Designing a minibinder for a DUF881 domain-containing protein

The binder covered a largely loop-built surface of a DUF881 domain-containing protein from Actinomycetota, where exposed hydrophobic side chains lay among charged and polar ones. The starting design, 94 residues long, met this surface mainly with its third and fourth helices.

Target sequence, possibly one domain of the protein: MYAGLADVTGPGVVVEMRDSLLRRSPTGDPNDLVIHQQDIQAVVNALWAGGAEAMSINGERLTSDSAVRCVGNTLLLHGSVYAPPYRISAIGDPGALSAVLASDPLVERFRVFVEDVHLGFTIRRAGSLTVPAFQGVVTATSARATT

Starting binder: SELEKLIKKIKKEIDSEENVFENYKELIDKQISLISKYAGIEKEIVSDLFEAQFGDAVKEAAKESKSPEEFIKILKQVMRHFAEYINEIKEANN

This is the structural model for those sequences.
Amino acid sequence: MYAGLADVTGPGVVVEMRDSLLRRSPTGDPNDLVIHQQDIQAVVNALWAGGAEAMSINGERLTSDSAVRCVGNTLLLHGSVYAPPYRISAIGDPGALSAVLASDPLVERFRVFVEDVHLGFTIRRAGSLTVPAFQGVVTATSARATT
Amino acid sequence: SELEKLIKKIKKEIDSEENVFENYKELIDKQISLISKYAGIEKEIVSDLFEAQFGDAVKEAAKESKSPEEFIKILKQVMRHFAEYINEIKEANN
């Protein structure tokens, strides 16, 4: 947790996730037209597994133990409502990060929906990204071992 | 812009609600009607999209907010994001 007290700069990827602009779902279910918490979590988990060193979503720093907290299809971080488009910045080796996003089974399942209902899903490599320090309340806590 | 005027009207109506915890469903339904009229999109479609994107979040906010002011802040953010999303749909289909 306290590892996020400073901005981190380095190479990485930026992932954008957007709701569909269709009025009606081809599947008949309007829930298919929006980004779901499990879709965001799949991308975040894949990026951690690919060796991401630091990550943010919509400018909010995540920790490696963080679950993306979402109720329904809305991301709730640090007492604020966040909605699509979601921009996830991950610092790490861009090739490794891109490869894990290409091969992860849950991300692949999400890609099927991207094609079926016209969700937005883009991945861009970047030579230099900045992931901001954690902006929330800082409290004293026990040291946490990382692996 | 006309979207900015809509959002301003929505926020003013939410700010004026005296019993937000009791009346938020009716309050939201009124805003969905304004957004539907603004976008020229059938209210049923707009309502279904709202429920898909924000329905659970609003229910959770109603349970978890510690004050009317906190819940009003969340509702204003939700309705702003939703109006902007519906405007994108409107623009994509023009």
């Amino acid at each position: 947790m306290y590892a996020g007290l400073a901005d981190v700069t380095g190479p990485g990827v930026v992932v954008e996730m957007r709701d569909s602009l269709l009025r009606r779902s081809p599947t008949g279910d309007p829930n298919d037209l929006v980004i779901h918490q499990q879709d965001i979590q799949a991308v975040v988990n894949a990026l951690w597994a690919g060796g991401a060193e630091a990550m943010s979503i919509n400018g909010e720093r995540l920790t490696s133990d963080s679950a993306v907290r979402c109720v329904g299809n809305t991301l709730l971080l640090h007492g604020s409502v966040y909605a699509p488009p979601y921009r996830i910045s991950a610092i790490g080796d861009p090739g490794a990060l891109s490869a894990v996003l290409a091969s992860d089974p849950l991300v692949e399942r999400f890609r099927v929906f991207v094609e079926d209902v016209h969700l937005g899903f883009t991945i861009r490599r970047a030579g230099s990204l900045t992931v901001p320090a954690f902006q929330g309340v800082v409290t004293a806590t026990s040291a946490r071992a990382t692996t | 812009s006309e979207l900015e005027k809509l959002i301003k009207k929505i926020k003013k109506e939410i700010d004026s609600e005296e019993n937000v915890f009791e009346n938020y469903k009716e309050l939201i339904d009124k805003q969905i009607s304004l957004i539907s009229k603004y976008a020229g999109i059938e209210k049923e479609i707009v309502s279904d999209l709202f429920e898909a994107q924000f329905g659970d979040a609003v229910k959770e906010a109603a349970k978890e907010s510690k004050s009317p002011e906190e819940f009003i802040k969340i509702l204003k953010q939700v309705m702003r994001h939703f109006a902007e999303y519906i405007n994108e749909i409107k623009e994509a289909n023009n």

Every structure here, and every verdict on whether binding rose, fell or held, was computed rather than measured. Each variant was built on and compared with the running best, initially the starting design. Mutations were always in the binder, and the residues they touched were the target's.

1. The first variant had phenylalanine in place of Tyr85 and glutamate in place of Ala92, both in helix 4. Tyr85 had rested against Asp19 and hydrogen-bonded to the Ser20 backbone, while Ala92 touched Leu21. Predicted affinity decreased. Phe85 kept the Asp19 contact but had no hydroxyl for the bond, and Glu92 put a charge beside hydrophobic Leu21. Either could have been costly.

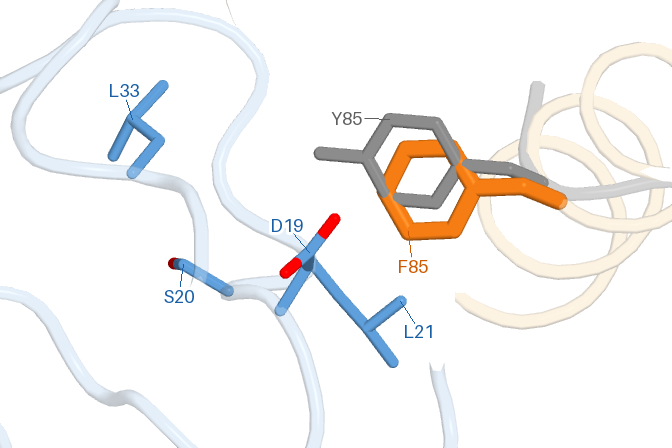
Phenylalanine in place of Tyr85 near target Asp19, Ser20 and Leu21, with the old side chain gray, the new one orange and target residues blue. These views use one predicted model apiece and draw its polar contacts as dashes; some don't hold up in repeat predictions, and the text doesn't count them.

2. Tyrosine went in place of Leu49, tyrosine in place of Ile89 and methionine in place of Ala92. Leu49, in helix 3, had touched Leu33, and the other two had lain against Leu21. The variant ranked far lower. It could not be placed reliably on the target, so crowding by three larger side chains was only a guess at the cause.

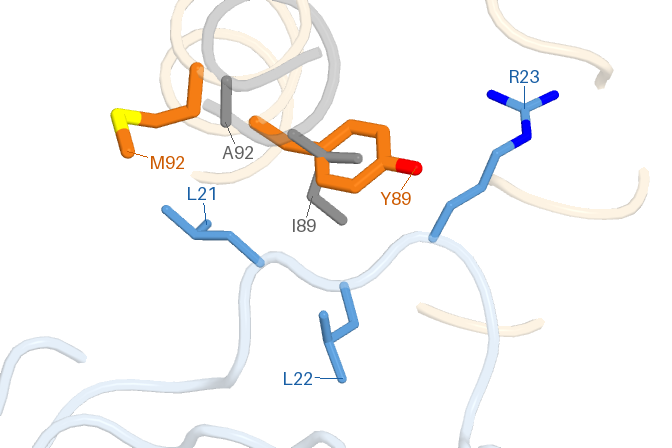
Tyrosine in place of Ile89 and methionine in place of Ala92, with target Leu21, Leu22 and Arg23.

3. Serine was tried in place of Ala57, a helix 3 residue touching Thr74. Predicted affinity was essentially unchanged, and the running best stayed. Ser57 hydrogen-bonded to Thr74 and to the backbones of Val71 and Thr74. Those bonds may simply have repaid the cost of taking a hydroxyl out of water.

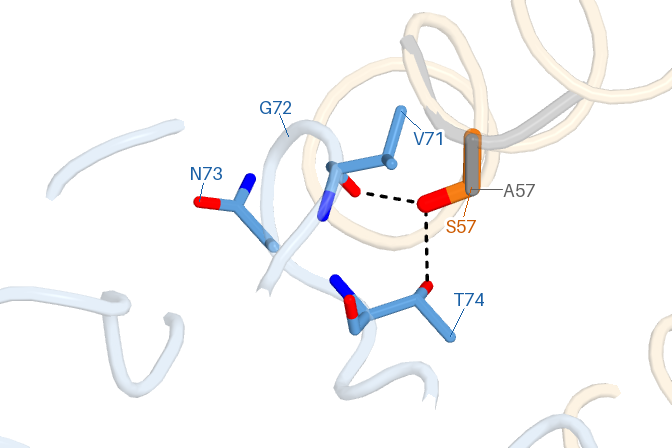
Serine in place of Ala57, with target Val71, Gly72, Asn73 and Thr74.

4. This variant carried glutamate in place of Ile41, a loop residue against Arg23, and leucine in place of Ile89, which touched Leu21. It was predicted to bind much more weakly. Yet Glu41 formed a salt bridge with Arg23, and Leu89 reached both Leu21 and Arg23. The contacts did not explain the loss, although exposed salt bridges often contribute little.

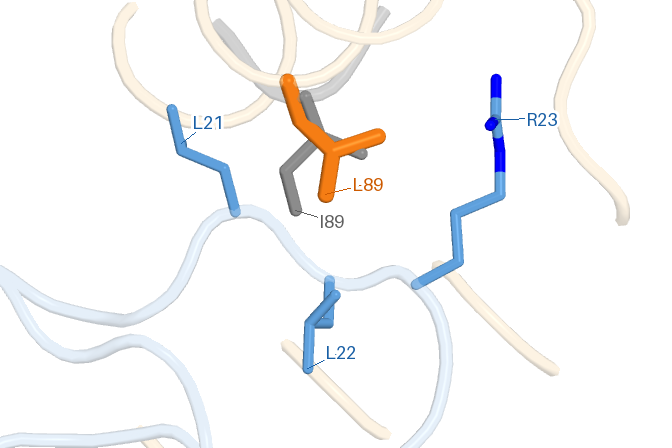
Leucine in place of Ile89, with target Leu21, Leu22 and Arg23.

5. Next came serine in place of Gly40, a loop residue grazing Arg23, and arginine in place of Ala92, beside Leu21. The predicted effect was negative. Ser40 made no lasting contact, and Arg92 still touched Leu21. A long, charged side chain may have suited that leucine poorly, or the loop may have needed glycine's flexibility.

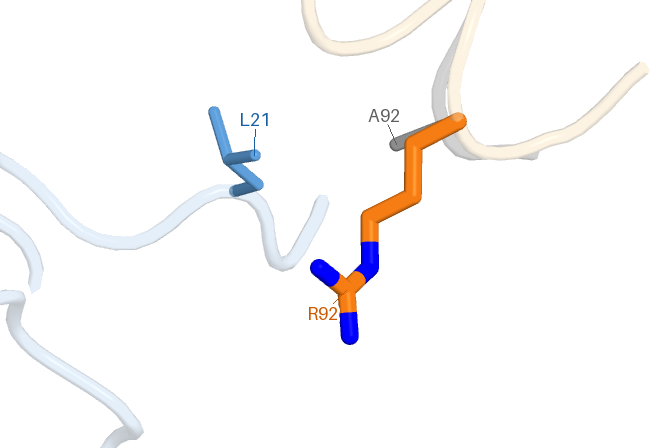
Arginine in place of Ala92, with target Leu21.

6. Phenylalanine went in place of Ile41, proline in place of Gln53 and arginine in place of Asp56. Ile41 had touched Arg23. In helix 3, Gln53 had hydrogen-bonded to Asp19 and, through its backbone, to Thr74, while Asp56 lay against Val71 and Gly72. Predicted affinity fell sharply. The binder shifted: Phe41 stayed with Arg23, but Pro53 touched only Val34 and Arg56 lost hold of the target. Proline, which disrupts helices, was a plausible but unproven culprit.

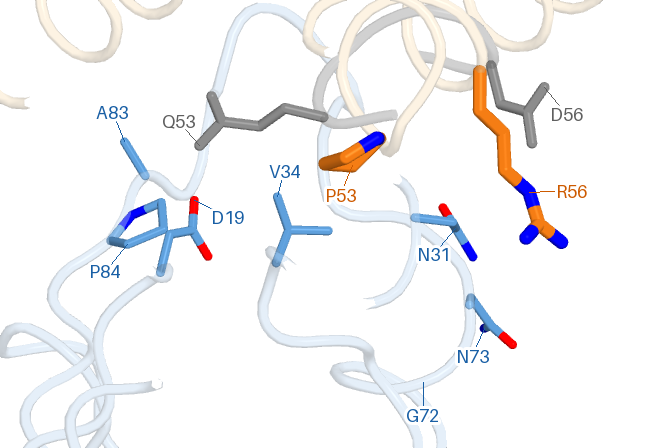
Proline in place of Gln53 and arginine in place of Asp56, with target Asp19, Val34, Gly72 and Asn73.

7. The variant had arginine in place of Gln53, the partner of Asp19 and Thr74, and valine in place of Phe54, which had lain against Thr74 and Ala83. Predicted affinity increased, and both mutations entered the running best. Arg53 made a salt bridge with Asp19, hydrogen-bonded to the Ile35 backbone and lay along Val34 and Pro84. Val54 had no consistent partner. The arginine, offering both reach and a complementary charge, seemed the likelier source of the gain.

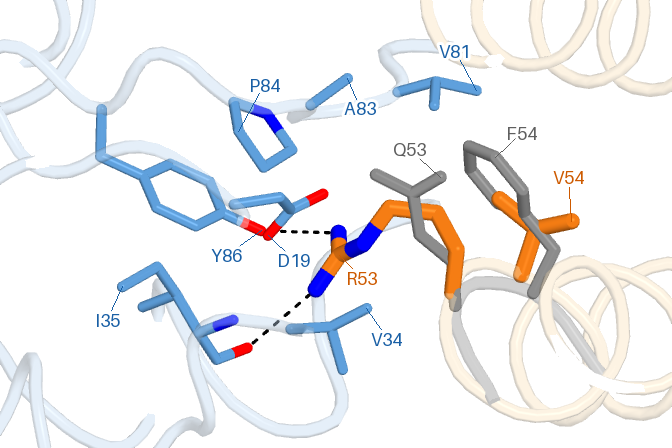
Arginine in place of Gln53 and valine in place of Phe54, with target Asp19, Val34, Ile35, Ala83 and Pro84.

8. Lysine went in place of Leu49, lysine in place of Glu84 and valine in place of Ile89. Leu49 had only brushed Arg23 and Leu33, Glu84 in helix 4 had no regular partner, and Ile89 had touched Leu21 and Arg23. This variant ranked higher and became the running best, with all three mutations kept. Lys49 hydrogen-bonded to the Leu22 backbone and lay against Arg23, Val89 retained Leu21, and Lys84 stayed free. Binder Glu44 and Glu88 gained salt bridges with target Arg24 and Arg18, respectively. The added polar pairing probably helped, but no single mutation could be credited.

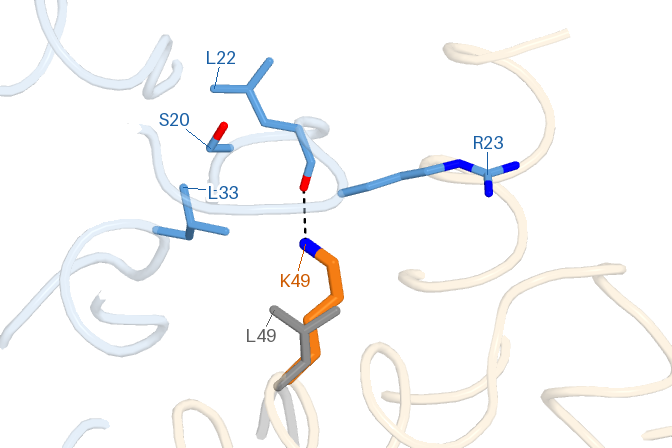
Lysine in place of Leu49, with target Ser20, Leu22, Arg23 and Leu33.

9. Arginine was put in place of Glu60, which touched Val71 from helix 3, and leucine in place of His81 in helix 4. The histidine had contacted target Val81 and Ala83 and hydrogen-bonded to the Val81 backbone. Predicted affinity was lower. Arg60 still touched Val71, while Leu81 kept only Ala83. Losing the grip on the target's Val81 strand may have mattered, though the charge reversal could also have contributed.

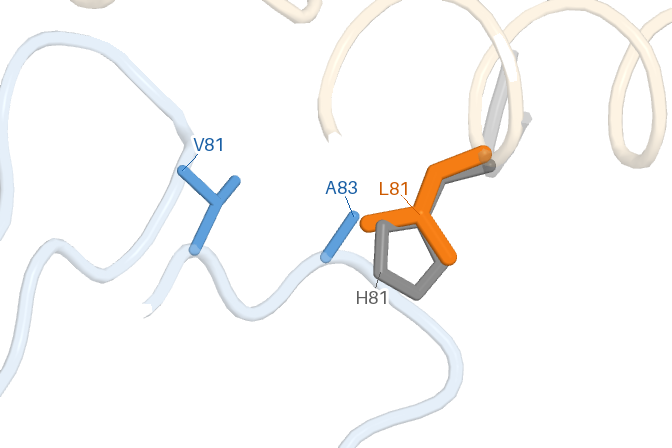
Leucine in place of His81, with target Val81 and Ala83.

10. Isoleucine went in place of both Ala52 and Asn93. Ala52, in helix 3, had touched Pro30 and Asn31 and made a backbone hydrogen bond to Asn73; Asn93, in helix 4, had touched Arg23 and bonded to the Leu21 backbone. The variant was predicted to bind more weakly. Ile52 added Val34, but binder Arg53 lost that contact, and Ile93 lost the hydrogen bond. The Glu44 salt bridge to target Arg24 also disappeared. The extra bulk may have displaced useful neighbours.

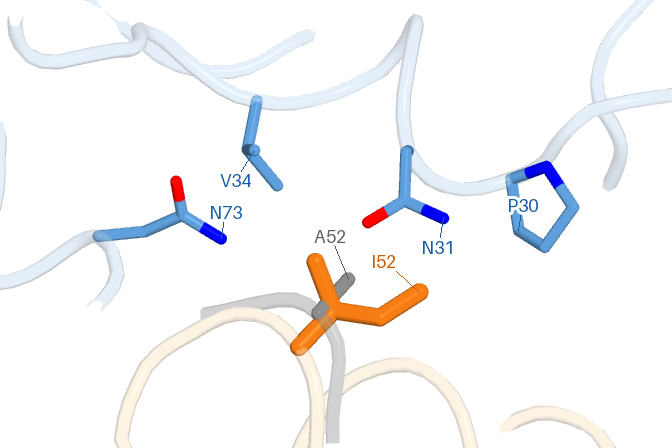
Isoleucine in place of Ala52, with target Pro30, Asn31, Val34 and Asn73.

11. Phenylalanine was restored in place of Val54, which had only skimmed Thr74. The predicted effect was positive, making this the running best. Phe54 again lay against Thr74 and Ala83, and binder Ile41 regained Arg23, though Ala52 lost its backbone bond to Asn73. The ring apparently filled space that valine could not. This also suggested that Arg53 had carried variant 7 despite the valine.

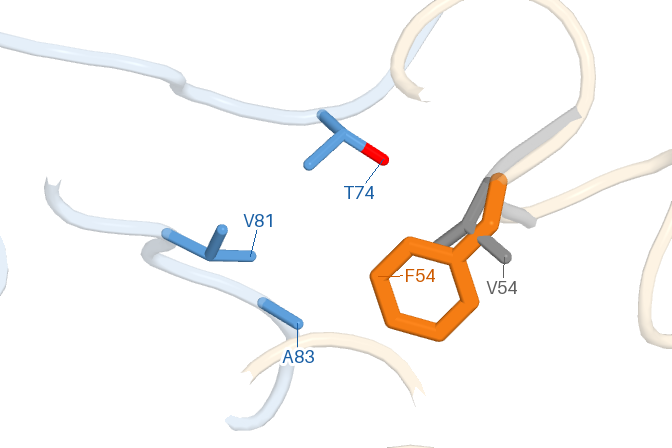
Phenylalanine in place of Val54, with target Thr74, Val81 and Ala83.

12. This variant had isoleucine in place of Arg53, proline in place of Lys73 and tryptophan in place of His81. Arg53 had paired with Asp19 and hydrogen-bonded to Tyr86 and the Ile35 and Asn73 backbones. Lys73, in helix 4, had grazed Gly79, and His81 had held target Val81 and Ala83. Predicted affinity decreased greatly. Ile53 kept only Val34 and the backbone bond to Thr74, Pro73 had no stable contact, and Trp81 touched just Ala83. Dismantling the arginine's network probably hurt, but a helical proline and a bulky tryptophan were suspects too.

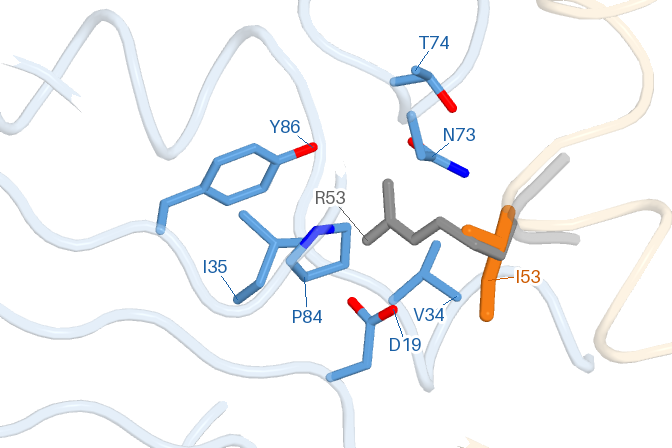
Isoleucine in place of Arg53, with target Asp19, Val34, Ile35, Asn73 and Tyr86.

13. Tyrosine was tried in place of Glu60, the neighbour of Val71. The variant ranked about level and was not adopted. Tyr60 reached Leu76 as well as Val71, while binder Gln77 lost a hydrogen bond to the Gly79 backbone. The changes may have cancelled, or this position may have mattered little.

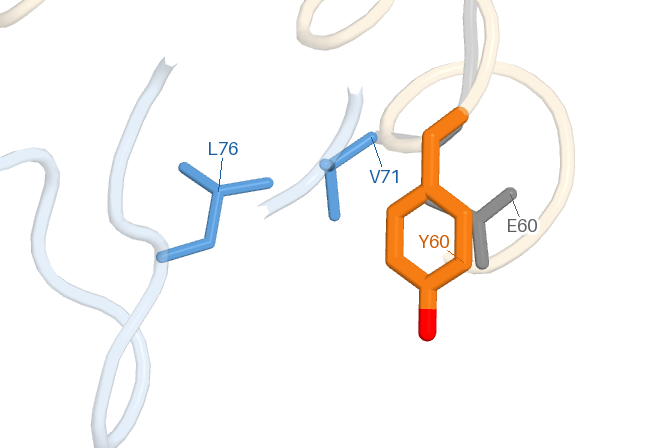
Tyrosine in place of Glu60, with target Val71 and Leu76.

14. Arginine went in place of Glu42, a loop residue in slight contact with Arg23, and isoleucine in place of Glu88, the helix 4 salt-bridge partner of Arg18. Predicted affinity was much lower. Arg42 sat near the like charge of Arg24. Ile88 gave up the bridge and touched Leu21, which binder Tyr85 no longer did. Both mutations removed acids facing an arginine-rich stretch, so poorer charge matching was a likely cause.

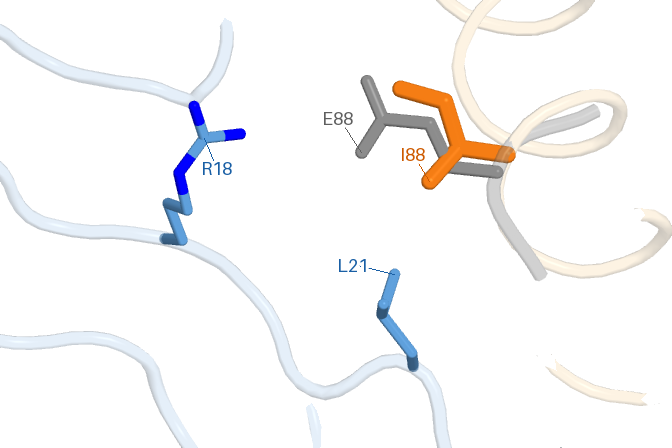
Isoleucine in place of Glu88, with target Arg18 and Leu21.

15. The only mutation was arginine in place of Tyr85, which had lain against Asp19 and Leu21 and bonded to the Ser20 backbone. The predicted effect was strongly negative. No dependable binding arrangement emerged, so new contacts could not be read. The nearby Asp19 was evidently not enough to accommodate arginine; the site seemed to favor tyrosine's flat ring and hydroxyl.

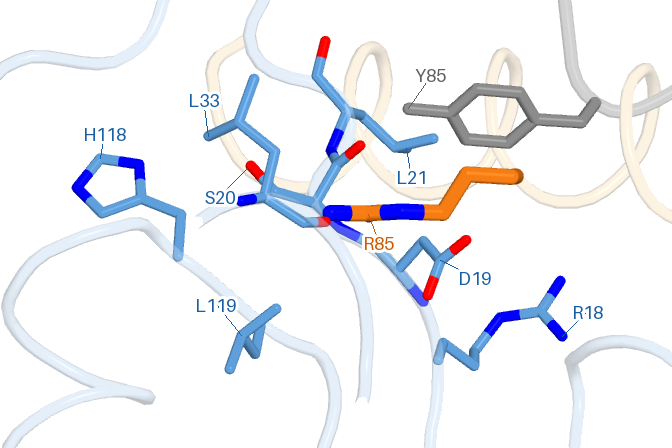
Arginine in place of Tyr85, overlaid on the earlier design's pose, with target Arg18, Asp19, Ser20 and Leu21.

16. Tyrosine went in place of His81, which had touched target Val81 and Ala83 and bonded to the Val81 backbone. Predicted affinity held roughly steady, and histidine was retained. Tyr81 lost that bond but kept both contacts and added Tyr82, while binder Gln77 lost its bond to Gly79. Since leucine and tryptophan had both let go of target Val81, contact with it may have mattered more than the hydrogen bond.

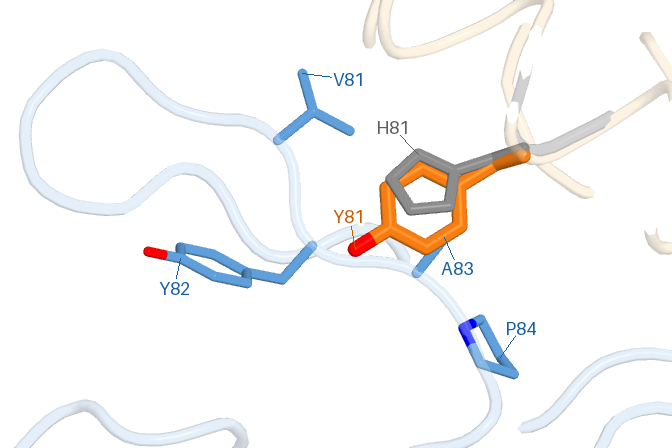
Tyrosine in place of His81, with target Val81, Tyr82, Ala83 and Pro84.

17. Glutamate was put in place of Phe54, the ring against Thr74 and Ala83. The variant ranked lower. Glu54 hydrogen-bonded to Thr74 but left Ala83, and binder Arg53 lost Val34 and its bonds to the Ile35 and Asn73 backbones. As with valine, the site appeared to miss a large hydrophobic group, which may also have helped position the arginine.

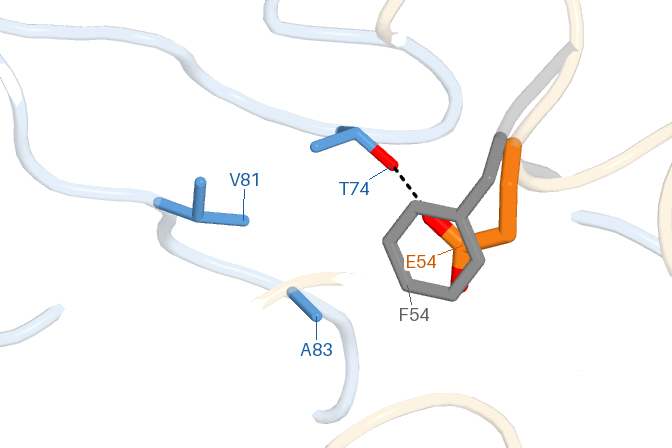
Glutamate in place of Phe54, with target Thr74, Val81 and Ala83.

The best design overall was variant 11, which had a confidently modelled interface and was predicted to bind far more tightly than the start. It carried lysine in place of Leu49, arginine in place of Gln53, lysine in place of Glu84 and valine in place of Ile89.

Final binder: SELEKLIKKIKKEIDSEENVFENYKELIDKQISLISKYAGIEKEIVSDKFEARFGDAVKEAAKESKSPEEFIKILKQVMRHFAKYINEVKEANN

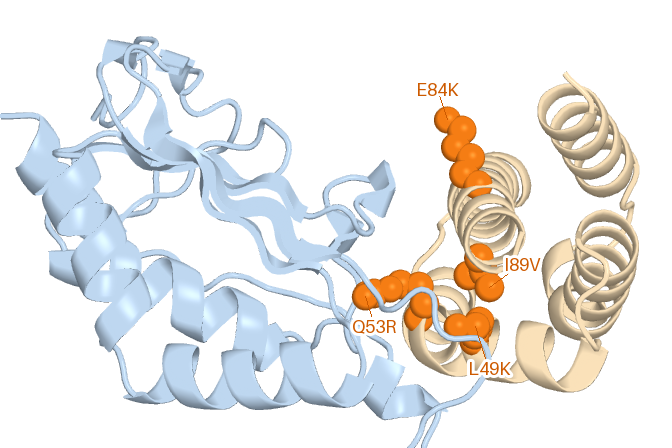
The whole final complex, with the target pale blue, the binder pale orange and side chains that differ from the start as orange spheres.

For this target, the predictions favored arginine at binder position 53, pairing with target Asp19 and nearby backbone, next to phenylalanine at 54 covering Thr74 and Ala83. In helix 4, they favored tyrosine at 85 against the target's Asp19 to Leu21 loop, and histidine or tyrosine at 81 against Val81. Evidence from combined mutations also supported lysine at 49, acids at 42 and 88 facing the target's arginines, and small hydrophobic residues at 52, 89 and 92. Position 57 tolerated serine, and 60 tolerated tyrosine.

The predictions argued most directly against valine or glutamate at 54 and arginine at 85. Helical prolines, bulky or charged residues at 92 and an added positive charge near target Arg24 also looked worth avoiding, although none was tested alone.